# Side-chain swaps in a minibinder against a SnoaL-like domain protein

This site on a SnoaL-like domain protein from Actinomycetes posed a problem of mixed chemistry. Its helices, strands and loops presented nonpolar side chains, which favor burial, alongside charged ones, which are costly to take out of water without a partner.

Target sequence: MSHADQNTTTQTDVAVRELLDRFQSAWTSNDADAVAEMYTEDATLVMTGLVLDSKDAIREFMRAAFDGPMRGSRPLNEPRIIRRTGADTAVVVSDLGILLDGQTELAESDKRVATFVLARADGVWRVTAYHNCPA

Starting minibinder, 69 residues: QSSRERDARKVNAWLAEQEALNIIERLKGAGLTDGELLERIIDEASKKFGYDRGLVREVAKEVQAEVAR

Folding the sequences together gives this model.
């Protein structure tokens, strides 16, 4: 592996971890607008029984969640794989879950494995596709 | 009711549906009647998310019917 390849991979890892930190902060603040900014305009978010197909749809879902059942919640996200797939694209696979207000441990039934497809535009990395399933 | 309240109800219903499916899978084979399973879903999901029990009941009935199909 050349020095240029290693440098690019390291830069991607840093950028991905910075994105995840911003996501953590936005979610923990229960800030639906900030969470939505982590996504591209035409991003897809897919979970069992749910397909959201734009940043605006994701914003409104998160706003409703933070106005109700997800108030005070915080995410647990442990990246397992961070893999560059192009100059401006990457894939992240994470062990994921949401701790509800007052919880200290994630129940087994709430554990998820998630894939994030990331895209960089104008120097900014965002999620362009998200899918999770039960672990 | 405001638009935000309707959106919140939709999110609550979706989360209740996902939790009902999880509970049904966890309790598969436990020998519960449909009514016993329904009451367990209502109790657990309402406690977990602080939901209105009426909402959870409606969602759980729909999920049980879909699973039995």
């Amino acid at each position: 592996m050349s020095h240029a390849d290693q440098n690019t991979t390291t830069q991607t890892d840093v950028a991905v971890r910075e994105l995840l930190d911003r996501f953590q902060s936005a979610w923990t603040s229960n800030d639906a607008d900030a969470v939505a900014e982590m996504y591209t305009e035409d991003a897809t978010l897919v979970m069992t029984g749910l397909v959201l197909d734009s940043k605006d749809a994701i914003r409104e879902f998160m706003r409703a969640a933070f106005d109700g059942p997800m108030r005070g919640s915080r995410p647990l996200n442990e990246p397992r794989i961070i893999r560059r797939t192009g100059a401006d694209t990457a894939v992240v696979v994470s062990d994921l879950g949401i701790l509800l207000d007052g919880q200290t441990e994630l129940a087994e039934s709430d554990k998820r494995v998630a894939t994030f497809v990331l895209a960089r535009a104008d120097g900014v990395w965002r999620v362009t596709a998200y899918h999770n399933c039960p672990a | 009711q405001s638009s935000r309240e309707r959106d919140a109800r939709k999110v609550n219903a979706w989360l209740a549906e996902q939790e009902a499916l999880n509970i049904i899978e966890r309790l598969k084979g436990a020998g519960l009647t449909d009514g016993e399973l329904l009451e367990r879903i209502i109790d657990e999901a309402s406690k977990k998310f602080g939901y209105d029990r009426g909402l959870v009941r409606e969602v759980a009935k729909e999920v049980q019917a879909e699973v039995a199909r």

Every structure here, and every gain, loss or tie, was a computed estimate rather than a measurement. Each variant made one swap in the binder and was compared with the incumbent, the best design up to that point. The first incumbent was the starting design, which could not be placed reliably on the target.

## 1. Gln18Leu

Gln18Leu, in the binder's first helix, ranked lower than the starting design and was dropped. It exchanged a polar amide for a nonpolar branch, but neither design had a dependable pose, so no contacts could explain the decline.

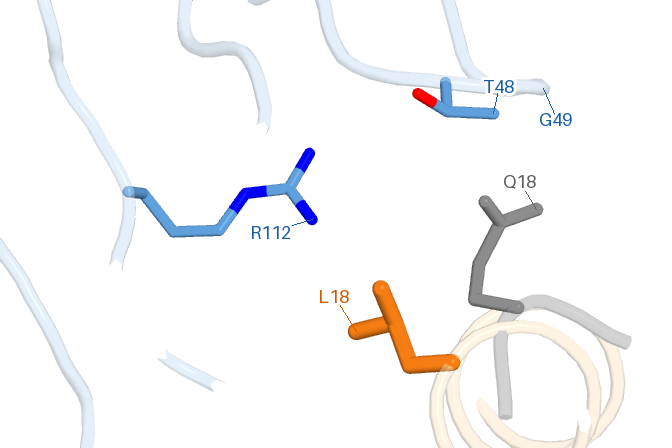
Gln18Leu, with the old side chain in gray, the new one in orange, and target residues Thr48, Gly49 and Arg112 in blue. Dashes in these pictures mark polar contacts in a single prediction; the text follows the consensus of the predictions, so the two can differ.

## 2. Phe49Leu

Predicted affinity was about the same with Phe49Leu, in the second helix. The binder's placement was uncertain with either the aromatic ring or the smaller leucine, so the tie said little about this position's preferences. The starting design remained the incumbent.

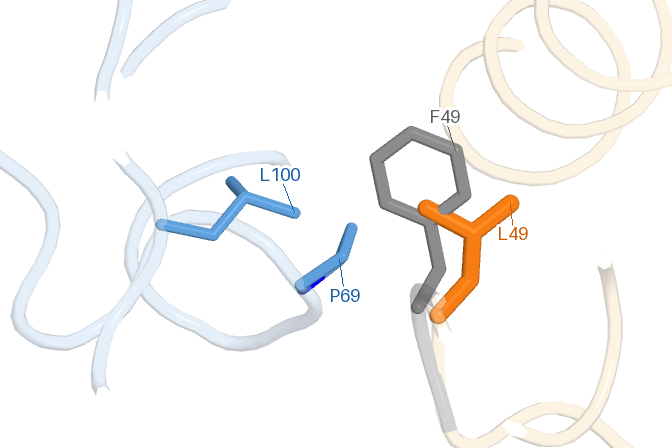
Phe49Leu, shown with target residues Pro69 and Leu100.

## 3. Lys48Arg

Lys48Arg, also in the second helix, ranked roughly level with the incumbent and was not kept. The swap preserved the positive charge and left the pose unresolved, so it did not establish whether arginine could replace lysine in a formed interface.

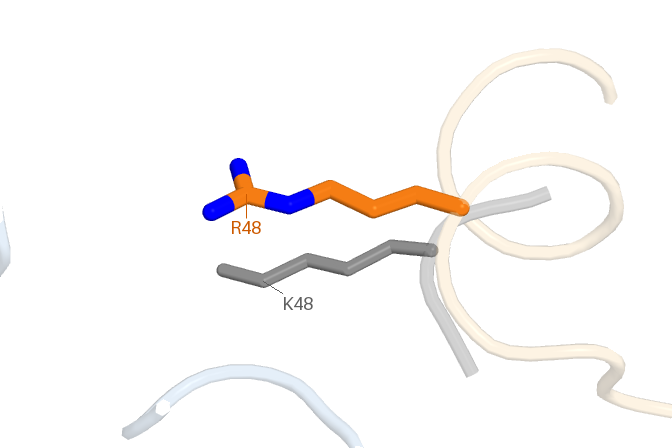
Lys48Arg, with the old binder laid onto the new pose and no target residue near enough to draw.

## 4. Leu15Tyr

Leu15Tyr, in the first helix, made a far better predicted binder and became the incumbent. Where the leucine design had lacked a reliable placement, tyrosine rested against the target's Phe61, Pro69 and Met70. Its broad ring probably covered this nonpolar patch more fully than leucine could, since aromatic faces pair well with other rings, proline and methionine sulfur.

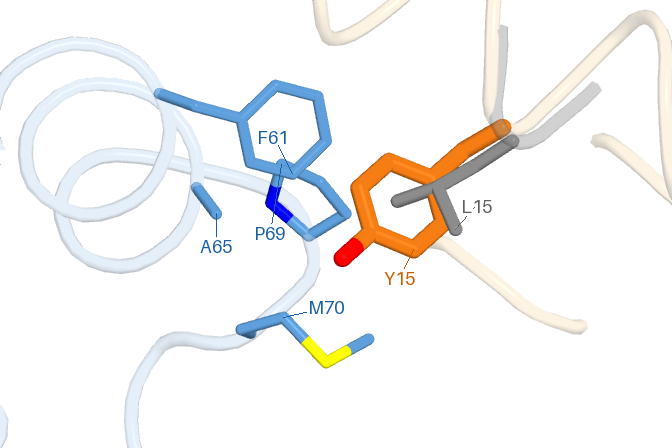
Leu15Tyr, shown with target residues Phe61, Ala65, Pro69 and Met70.

## 5. Asn22Arg

Asn22Arg, further along the first helix, was expected to reduce affinity and was set aside. Asparagine had only grazed the target's Ser109 and Arg112. Arginine lay against Ser109 and formed a salt bridge with target Asp110, but also brought its positive charge near Arg112. That repulsion, with the cost of ordering a long side chain, may have outweighed the new ion pair.

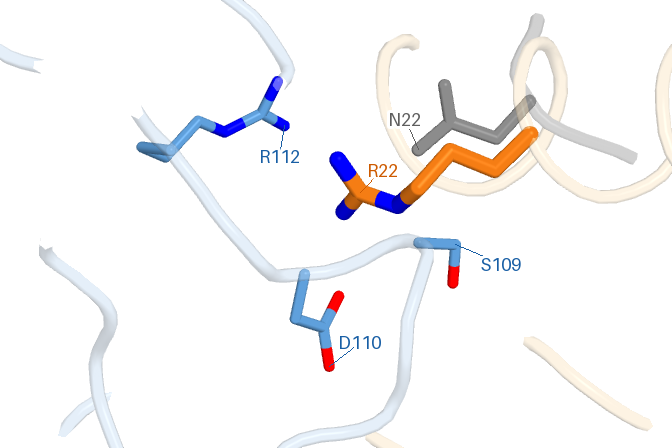
Asn22Arg beside the target's Ser109, Asp110 and Arg112.

## 6. Arg4Glu

Arg4Glu, near the start of the first helix, left predicted affinity essentially unchanged. Arginine had sat close to the target's like-charged Arg63. Reversing the charge might have created an attraction, but glutamate found no lasting partner on the target. The incumbent stayed.

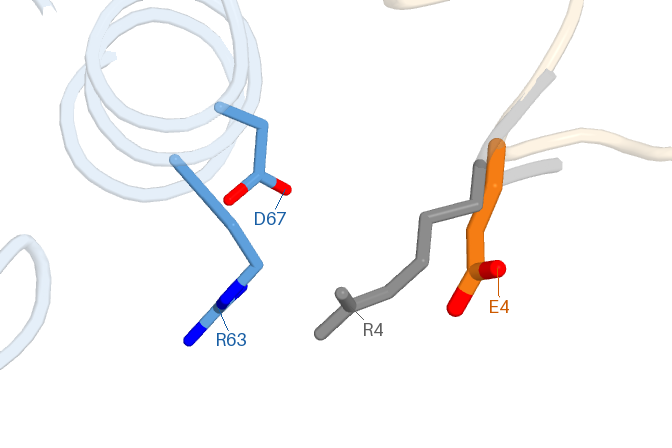
Arg4Glu, shown with target residues Arg63 and Asp67.

## 7. Arg4Ser

The Arg4Ser variant ranked about even with the incumbent and was not carried forward. Small, neutral serine removed the positive charge near target Arg63 and made no stable contact of its own. This suggested that the apparent repulsion cost little, perhaps because water screened it.

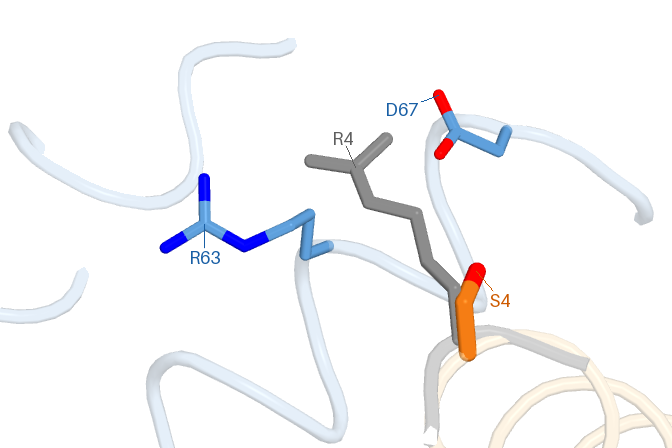
Arg4Ser in a close-up with the target's Arg63 and Asp67.

## 8. Lys48Tyr

Predicted affinity was far lower with Lys48Tyr, and the swap was rejected. In the incumbent, this second-helix lysine lay against target Leu100 and formed a salt bridge with target Asp110. With tyrosine, the binder could no longer be placed with confidence. Losing the charge while introducing a rigid, bulky ring was a plausible cause.

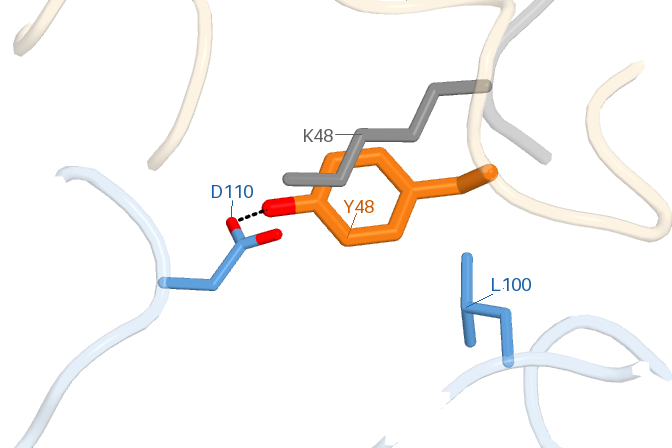
Lys48Tyr, shown with target residues Leu100 and Asp110.

## 9. Asn12Phe

Asn12Phe, in the first helix, gave a poorer predicted binder, so asparagine stayed. It had only brushed the target's Pro69, whereas phenylalanine packed against that residue. The fuller contact did not account for the decline, and showed that added nonpolar packing need not improve a design.

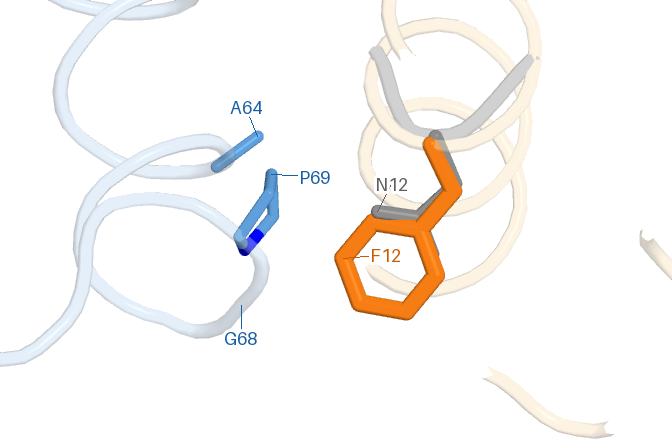
Asn12Phe with the target's Ala64, Gly68 and Pro69.

## 10. Val11Met

Val11Met ranked far lower than the incumbent and was discarded. From the first helix, valine had nestled against the target's Phe61, Ala64 and Ala65, while the methionine variant had no trustworthy pose. Alanines allow a neighboring helix to approach closely, so the longer side chain probably lacked room.

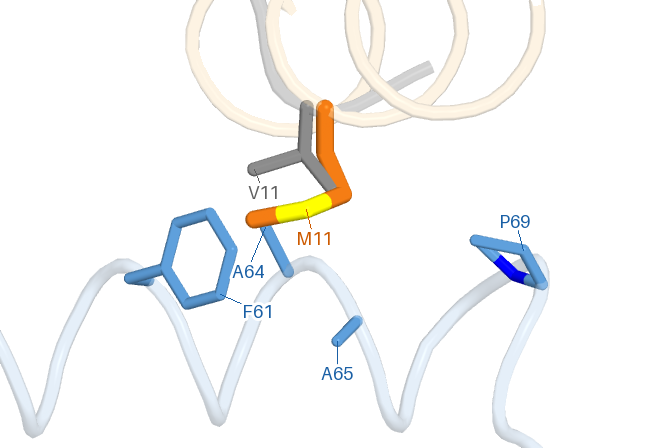
Val11Met, shown with target residues Phe61, Ala64, Ala65 and Pro69.

## 11. Tyr15Arg

Tyr15Arg was expected to reduce affinity sharply, and tyrosine was retained. The ring had covered the target's Phe61, Pro69 and Met70, and with arginine the binder's placement became uncertain again. A charged group would be costly to bury on that patch. Since leucine had also fared much worse than tyrosine, the position appeared to need aromatic shape as well as nonpolar surface.

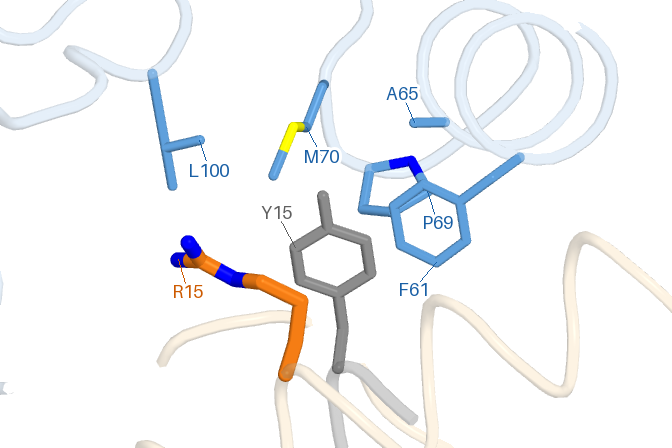
Tyr15Arg with the target's Phe61, Ala65, Pro69, Met70 and Leu100.

## 12. Arg4Asn

With Arg4Asn, predicted affinity was lower, and the incumbent stood. Like glutamate and serine, asparagine removed the positive charge near target Arg63 without making a steady contact. Those swaps had been neutral, so the contacts did not explain this loss.

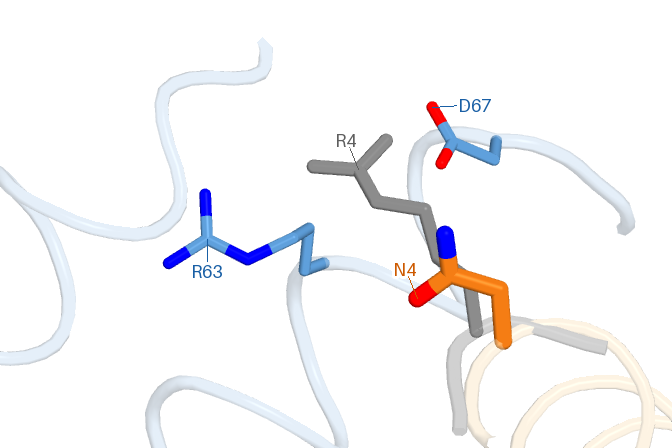
Arg4Asn, shown with target residues Arg63 and Asp67.

## 13. Asp7Thr

Asp7Thr, in the first helix, was expected to enhance affinity and joined Leu15Tyr in the incumbent. Aspartate had held a negative charge close to the target's Glu60, whereas neutral threonine packed against that glutamate. The gain likely came from exchanging a repulsion for a modest contact.

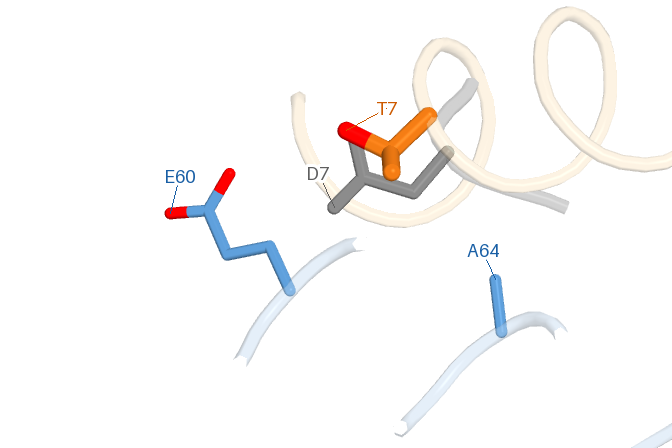
Asp7Thr beside the target's Glu60 and Ala64.

## 14. Tyr51Leu

Tyr51Leu, in the loop after the second helix, ranked higher and was carried forward with Leu15Tyr and Asp7Thr. Tyrosine had leaned on target Pro69, yet leucine made no persistent contact with the target. The contacts therefore left the gain unexplained, although an effect on the binder's own loop was possible.

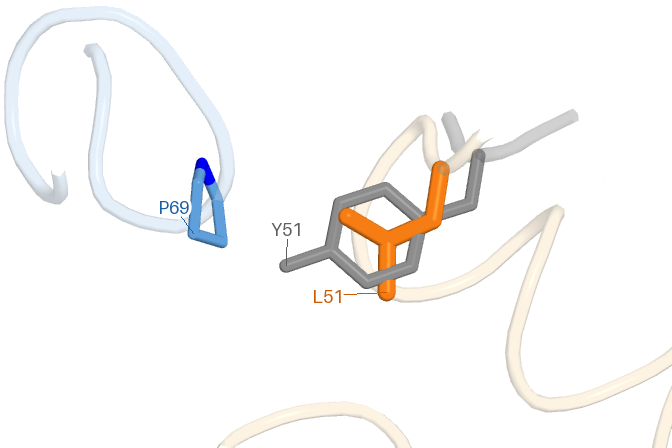
Tyr51Leu, shown with target residue Pro69.

## 15. Lys48Ile

The Lys48Ile variant was a poorer predicted binder than the new incumbent and was dropped. Isoleucine kept the packing against target Leu100 but lost the salt bridge to target Asp110. Elsewhere, the binder's Asn22 lost its contact with target Ser109. Together with the tyrosine result at this position, this suggested that nonpolar contact alone could not replace lysine's charged tip.

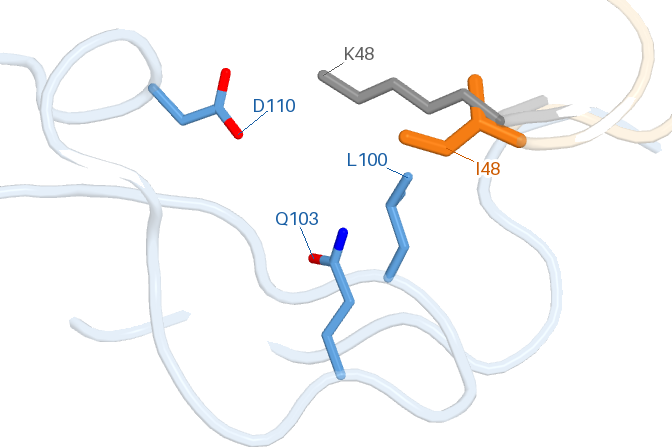
Lys48Ile with the target's Leu100, Gln103 and Asp110.

## 16. Trp14Phe

Trp14Phe, in the first helix, made no appreciable difference to predicted affinity, and the incumbent kept tryptophan. The larger ring had packed against the target's Met47, Leu50 and Phe61 and hydrogen-bonded to the backbone of target Thr48. Phenylalanine preserved that packing and added target Gly49, but gave up the hydrogen bond.

Elsewhere, binder Thr7 and Tyr15 lost touch with target Glu60 and Ala65, respectively, and binder Arg4 no longer sat near target Arg63. These gains and losses may have balanced, with either aromatic ring supplying the main packing.

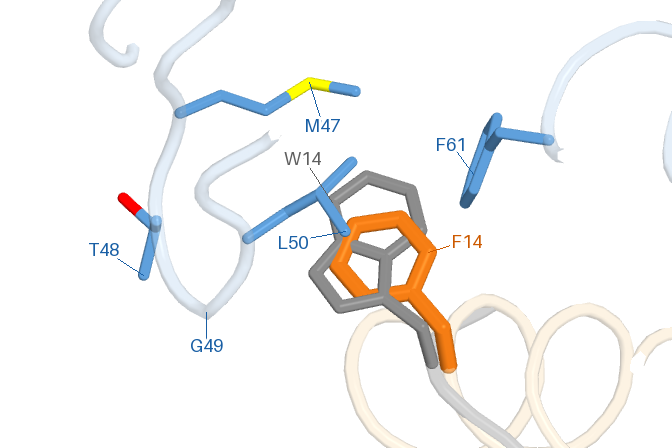
Trp14Phe, shown with target residues Met47, Thr48, Gly49, Leu50 and Phe61.

## The best design

The best design combined Asp7Thr, Leu15Tyr and Tyr51Leu. It ranked far higher than the start and had a confidently predicted interface.

Final sequence: QSSRERTARKVNAWYAEQEALNIIERLKGAGLTDGELLERIIDEASKKFGLDRGLVREVAKEVQAEVAR

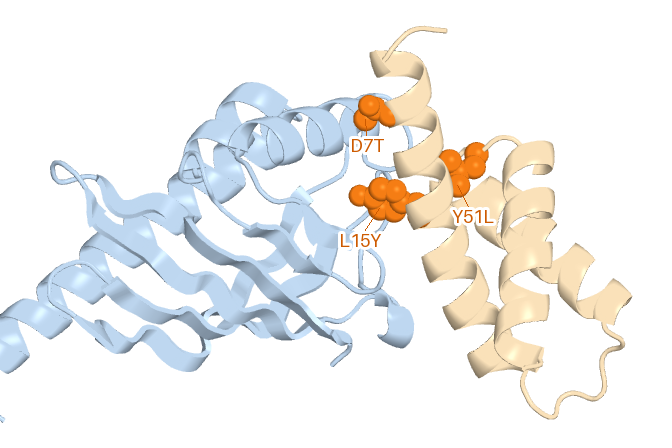
The whole final complex, with the target in pale blue, the binder in pale orange, and side chains that differ from the start as orange spheres.

## What the target wanted from a binder

The predictions favored a nonpolar face on the binder's first helix, gathered around target Phe61. It comprised compact valine at position 11, an aromatic ring at 14, where tryptophan and phenylalanine fared alike, and tyrosine at 15, reaching target Pro69 and Met70. Neutral threonine was preferred to aspartate at position 7, opposite target Glu60.

On the second helix, the predictions favored lysine at 48, which met both Leu100 and Asp110 of the target. Binder Phe49 covered target Pro69, Met70 and Leu100, though it was never varied in a confidently placed design. Leucine was preferred to tyrosine at loop position 51, and no swap at position 4 helped.

The changes to avoid most, by these predictions, were a long side chain such as methionine at binder position 11, leucine or arginine at 15, and tyrosine at 48. Isoleucine at 48, phenylalanine at 12, asparagine at 4 and, in the starting design, leucine at 18 were also disfavored, as was arginine at 22, where a new salt bridge came with a nearby like charge.